Scientist: The surface this minibinder covers is a mostly helical patch on the copper homeostasis protein cutC homolog from Flavobacteriales.

The target sequence is: MILKEVCVDNLNDAINAYKCGANRIEFCSNLDQDGLTPKIDELLTLSKTIDIPIRCMLRPHSNSFKYDEDDLKKIEDTINFCKKIKIDGVVFGSLDDENEIDFDILKYMSKISKPLKLIFHKAIDFTPVFSKSFKSLIDSKLVDGVLTTGGKEKAIDNLELLSKISSTIPKDFEFIACGNITYENYDYIHSIIKSKFYHGKKIIKF

The starting binder, 77 residues long, is: LNLYSTSPEAEEALRLRLLEALRERYGMSPDAEEAFDERFEIIRRFFRKTGDRARYRRALASLFPDRGFEEWWEANQ

In silico complex, binder last:
């Protein structure tokens, strides 16, 4: 019933997390930069190796969440590859010069990502007013879910807000709680937030 | 037809000519036309902001398969 998503940046860790009971893999590169787009050959290999859902990070660089035309081309190419190999979904986020959600780009990404699941990532936590951004994202119907700390660094520092979000979220929307959620603190965090979806590098022991 | 003008009239004229070219040469589903409209607006937004003609031209070319844009543009000078 509760989905634990493990984020990893290499094949060995992805396979180990799978063997140790991960319910879903978010596949990245460079977790030392909070996760970038993975290598395409590794994504393909993973998709042939494990039988749980795979989500692919769409983040060509870590300089900002403001993308230019060259960045968008890389993202488009990765989306097309993900559709070809039929993984579960992709993870994306883009902000404008005012750090608001760039809905023009998101609208385009929503159209070209179909039928993949589309998750808006932790870029939402960098918006000026989290609750405004979160409501706008839900109302837009452009994404299938959100990966968030609720606007803080760690989930444990934001339990009240995350619990409120969890209790009011639409049934068909993935509210994925994250922010230093580990196998050690999961039980406590879940006892309060009661989300269906959790995400972490160490959310399971592997 | 002015590729680089940012007037609303020139932008709309360019949009219609590109869409016509795509329809005629490759066909267009309703979903593909919507994606084109969204991508074209993003391309124009970036060009209005930066003035970067090289990136802009590459972005327009990406709307066409292969070398279709440059071939079409040359033929329609």

What does the patch offer?

Colleague: The target's L72, I105 and Y108 provide hydrophobic surface. Around them lie acidic residues, including D68, E69, D70, D102 and D104, and the basic K107 and K111. The binder meets them with its second and third helices. Every structure and binding outcome here comes from computational prediction, not measurement.

Scientist: What does R to Q at binder position 55 do?

Colleague: R55, on helix 3, forms salt bridges with the target's D68 and D70. With glutamine, predicted affinity rises sharply, and this design becomes the reference, the best so far and the base for further mutations. Q55 rests against target E69, while both bridges go, as does one between binder R39 and target E76. These contacts don't explain so large a gain.

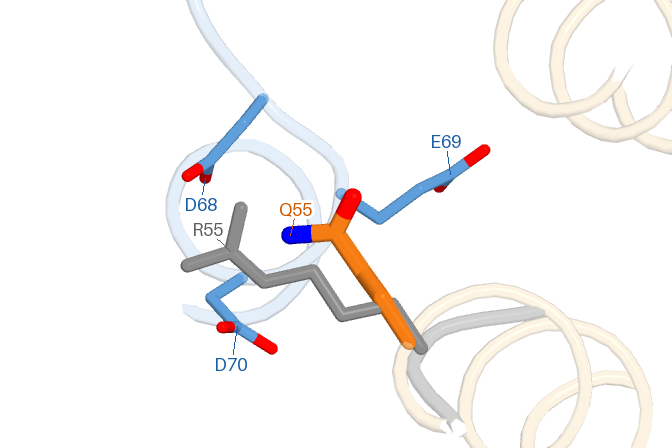
R55Q beside target D68, E69 and D70, with the old side chain gray, the new one orange and the target's residues blue. These views use one predicted model apiece and draw its polar contacts as dashes; the text goes by what most predictions agree on, which may be fewer bonds.

Scientist: With Q55 in place, what about F to N at position 46?

Colleague: F46, on helix 2, lies against target Y67, D68, E69, L72 and I105. The design is expected to be a weaker binder. Asparagine keeps only E69, to which it hydrogen bonds, probably a poor trade for burying a hydrophobic side chain.

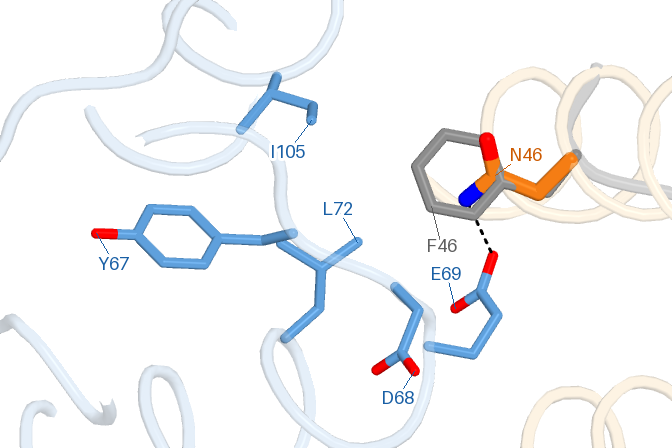
F46N with target Y67, D68, E69, L72 and I105.

Scientist: And E to R at position 34?

Colleague: E34, on helix 2, makes a salt bridge with target K111. Predicted affinity falls. Arginine still touches the lysine, but two positive charges now sit close together, so repulsion likely replaces attraction.

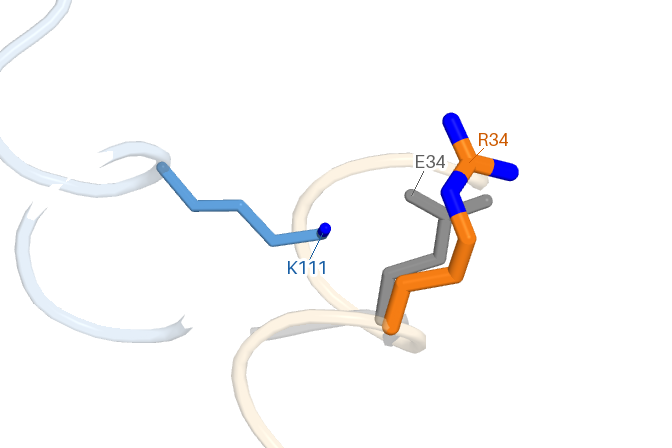
E34R beside target K111.

Scientist: What happens with I to V at position 42?

Colleague: I42 sits on helix 2 against target D104, I105 and Y108. Predicted affinity is much lower than the reference's. Valine, one carbon smaller, still reaches D104 and I105 but loses Y108, which suggests that a close hydrophobic fit against that ring matters greatly.

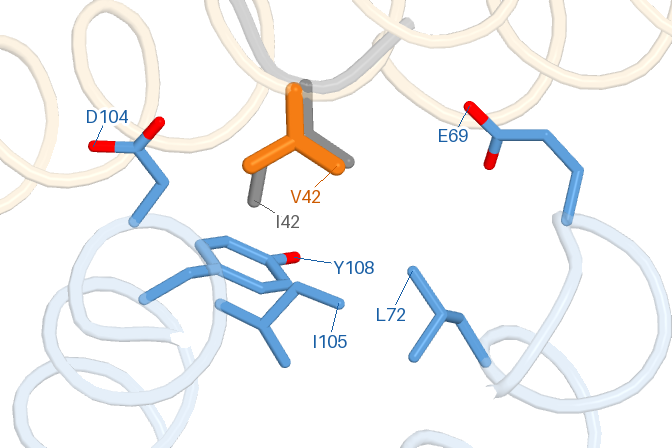
I42V with target residues including D104, I105 and Y108.

Scientist: How does F to R at position 46 fare?

Colleague: This replaces the ring that spans the target from Y67 to L72 and I105. The result is expected to be a far weaker binder. No reliable bound arrangement emerges, so I can't describe new contacts, but a charged group is plausibly costly to bury where the ring sits.

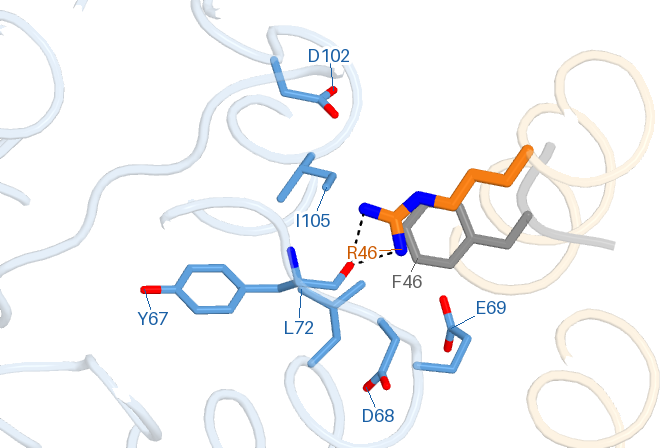
F46R with target Y67, D68, E69, L72, D102 and I105.

Scientist: And I to K at position 42?

Colleague: The reference has isoleucine against target D104, I105 and Y108. Predicted affinity falls steeply, and the binder's placement becomes uncertain. Lysine might seem a partner for D104, but this result and the valine one suggest a site that needs a nonpolar side chain of sufficient size.

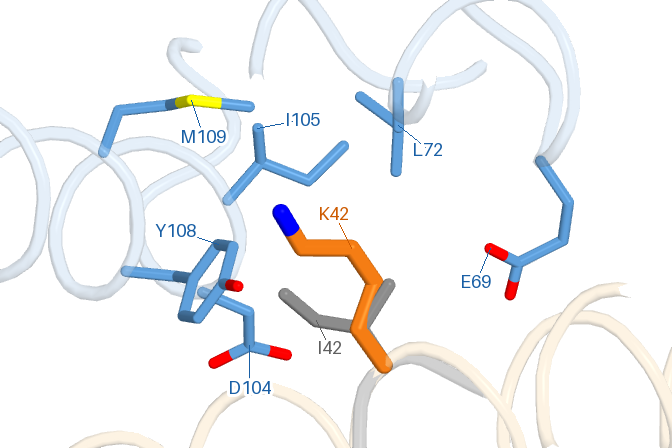
I42K laid onto the reference's pose, with target residues including D104, I105 and Y108.

Scientist: What does R to Q at position 58 give?

Colleague: R58, on helix 3, pairs with target D70 in a salt bridge. Here predicted affinity is lower. Glutamine finds no lasting contact with the target, so in this design the bridge seems to be lost with nothing to compensate.

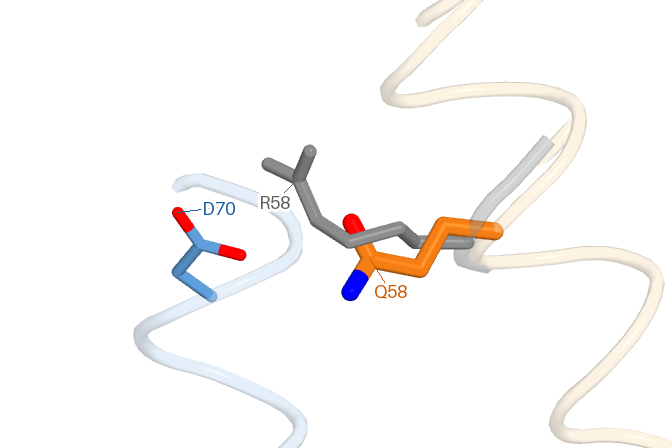
R58Q beside target D70.

Scientist: Suppose E to Q at position 34 comes with I to Y at position 43.

Colleague: Both are on helix 2, where E34 bridges to target K111 and I43 only grazes target E69. Together they give a much lower predicted affinity, with no dependable model of the complex. Losing the charge pair could hurt, as could fitting in a bulky tyrosine, but the two effects can't be separated.

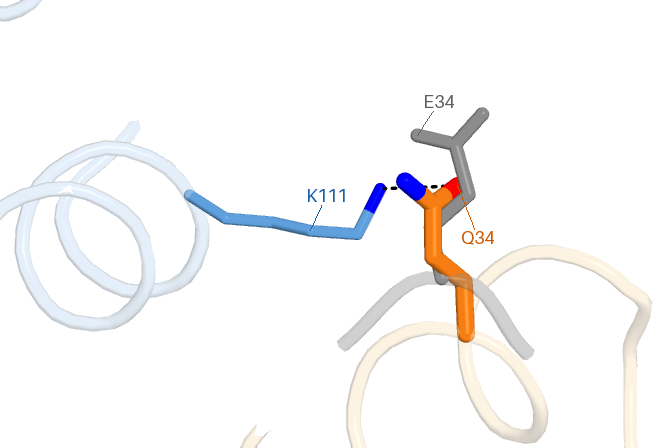
E34Q beside target K111.

Scientist: What about A to G at position 59?

Colleague: A59, on helix 3, rests its methyl group on target E69. This design is expected to be a stronger binder and becomes the reference, carrying Q55 and G59. Glycine hardly meets E69, but other binder residues gain contacts: R39 with target L72, R58 in packing against D70, and Q55 through a hydrogen bond to the E69 backbone. Glycine usually destabilizes a helix, but removing the methyl may let its neighbours settle closer to the target.

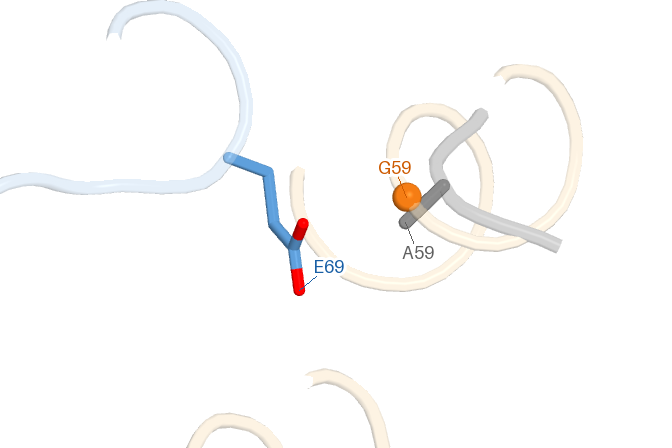
A59G beside target E69.

Scientist: And E to K at position 34, with G to A at position 59?

Colleague: E34 both touches target K111 and pairs with its charge, while G59 just brushes target E69. Predicted affinity falls a long way. K34 still touches K111, without the salt bridge. A59 returns to E69, and the contacts gained with glycine disappear. Both mutations probably contribute, since alanine here and a positive charge at 34 have each fared worse separately.

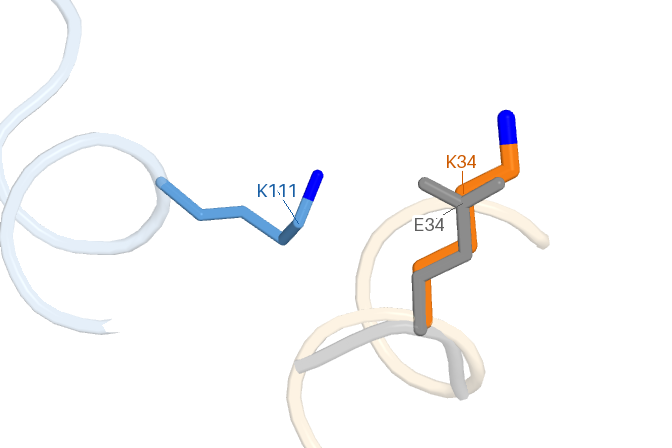
E34K beside target K111.

Scientist: How about D to Y at position 31, with A to Q at position 35?

Colleague: These helix 2 residues both meet target K111, D31 only faintly and A35 more fully. The pair is expected to make a weaker binder. Yet Y31 lies against K111 and hydrogen bonds to its backbone, and Q35 reaches both K111 and target I112. The added contacts don't account for the result, though removing an acid near the lysine may play a part.

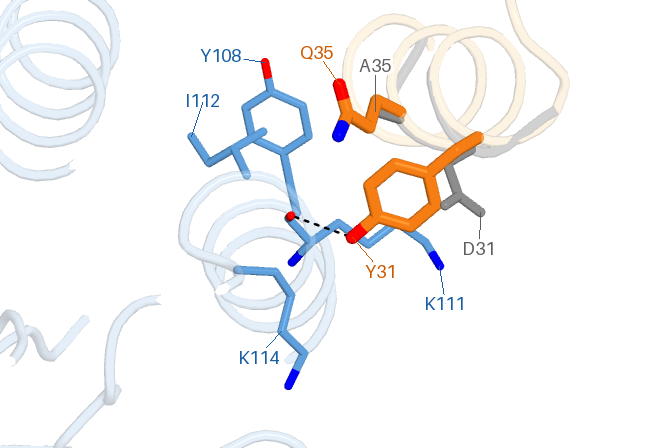
D31Y and A35Q with target Y108, K111, I112 and K114.

Scientist: What comes of R to L at position 58?

Colleague: In this reference, R58 leans on target D70 and forms a salt bridge with it. Predicted affinity is about the same, so arginine stays. Leucine only skims target E69 and D70, which suggests the bridge is dispensable here. The contacts don't show why leucine is tolerated when glutamine isn't, and the two mutations start from different references.

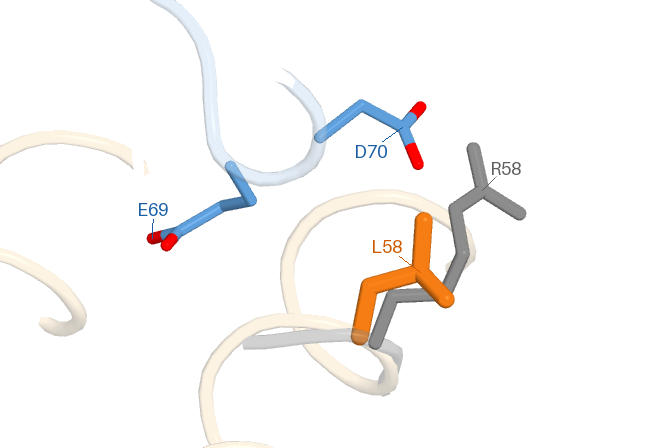
R58L with target E69 and D70.

Scientist: And Q to R at position 77?

Colleague: Q77 ends the binder in a loop and has no persistent contact with the target. Predicted affinity is essentially unchanged, and the reference stands. Arginine finds no partner either, presumably because it is too far from the interface.

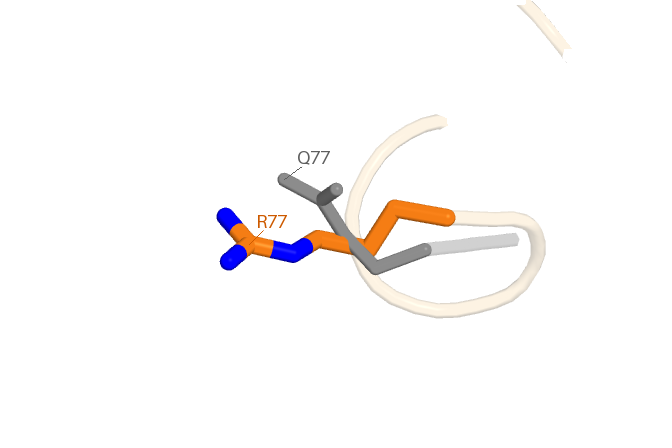
Q77R, with no target residue near enough to draw.

Scientist: What does F to L at position 46 do?

Colleague: The phenylalanine still contacts target Y67, D68, E69, L72 and I105. Predicted affinity holds roughly level, and F46 is kept. Leucine touches only E69, while binder R39 regains its salt bridge with target E76. That bridge may compensate, and the contrast with asparagine and arginine suggests that nonpolar character matters more than the ring itself.

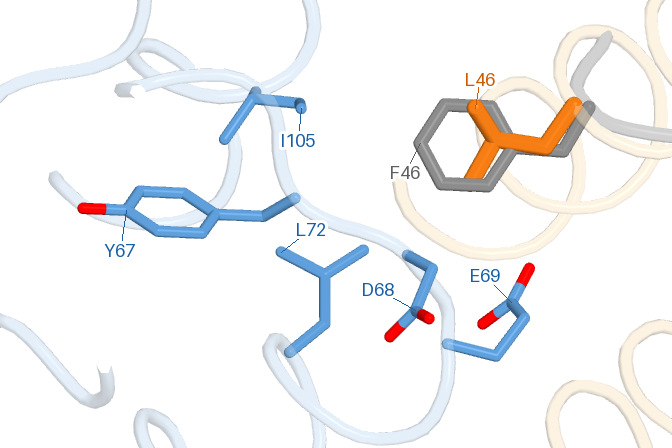
F46L with target Y67, D68, E69, L72 and I105.

Scientist: And F to Y at position 46?

Colleague: That adds a hydroxyl to the ring lying among those same target residues. Predicted affinity is lower. Tyrosine keeps only the contact with D68. Perhaps the hydroxyl needs room or water and shifts the ring away, which would fit a preference for wholly nonpolar side chains here.

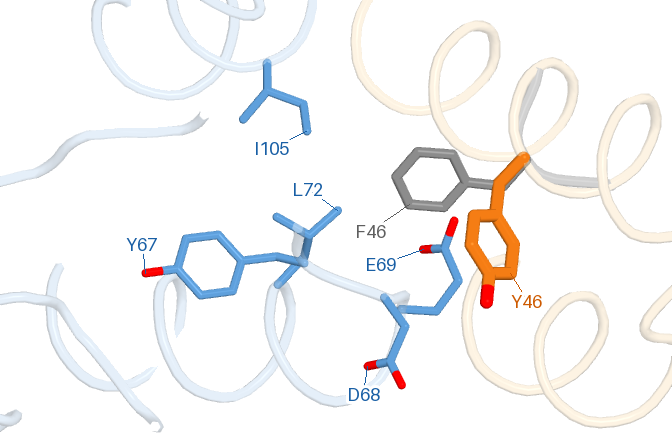
F46Y with target Y67, D68, E69, L72 and I105.

Scientist: What about E to L at position 38 together with E to L at position 41?

Colleague: On helix 2, E38 lies against target K107, Y108 and K111, while E41 has no stable partner on the target. Predicted affinity rises, and both leucines join the reference. L38 keeps the same neighbours, and L41 reaches target D104. Elsewhere, binder D31 settles against K111 and R39 bridges to E76, though R58 loses its packing against D70. Leucine may suit the tyrosine ring and the lysines' hydrocarbon stems, and removing E41 may ease repulsion from D104, but neither mutation can be credited alone.

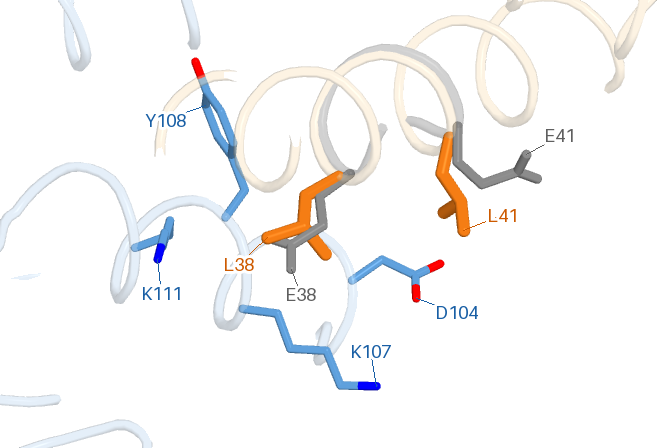
E38L and E41L with target D104, K107, Y108 and K111.

Scientist: How does R to L at position 39 fare alongside R to I at position 45?

Colleague: Both are on helix 2. R39 forms salt bridges with target E69 and E76 and lies against L72 and Y108, while R45 bridges to target D102 and D104. This design is expected to be a much weaker binder, and it has no trustworthy bound position. Stripping the charged partners from so acidic a surface is the likely cause, though each arginine's share is unknown.

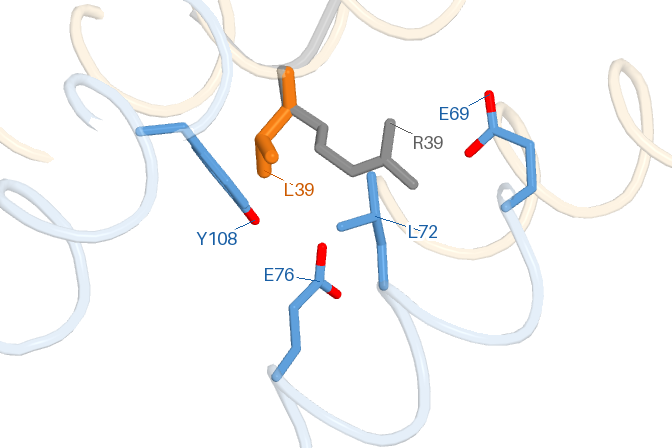
R39L laid onto the reference's pose, with target E69, L72, E76 and Y108.

Scientist: Which design is best overall?

Colleague: The one carrying R to Q at position 55, A to G at position 59, and E to L at positions 38 and 41. Its predicted affinity is far higher than the starting binder's, and its interface is modelled with confidence.

Its sequence is: LNLYSTSPEAEEALRLRLLEALRERYGMSPDAEEAFDLRFLIIRRFFRKTGDRAQYRRGLASLFPDRGFEEWWEANQ

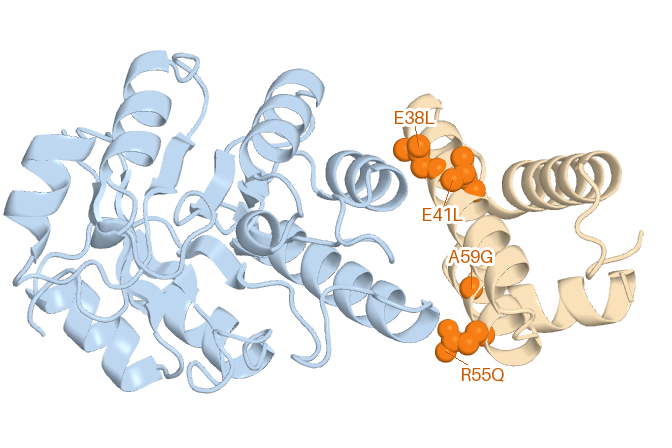
The whole final complex, with the target pale blue, the binder pale orange and the side chains that differ from the start as orange spheres.

Scientist: So what does this target want from a binder?

Colleague: The predictions favor a hydrophobic face on helix 2. That means isoleucine at 42 against target I105 and Y108, phenylalanine or leucine at 46, and the leucine pair at 38 and 41. Around it they favor complementary charge: glutamate at 34 for target K111, and arginines at 39 and 45, judged only together, for the target's acids. Binder K49 also bridges to target D97, though no mutation tests it.

On helix 3, they favor glutamine at 55, which in the final model hydrogen bonds to target D68, D70 and the E69 backbone, along with glycine at 59 and arginine or leucine, rather than glutamine, at 58. They argue against shrinking or charging position 42, putting polar groups at 46, placing a positive charge at 34, enlarging 31 and 35 together, or replacing both R39 and R45 with nonpolar residues.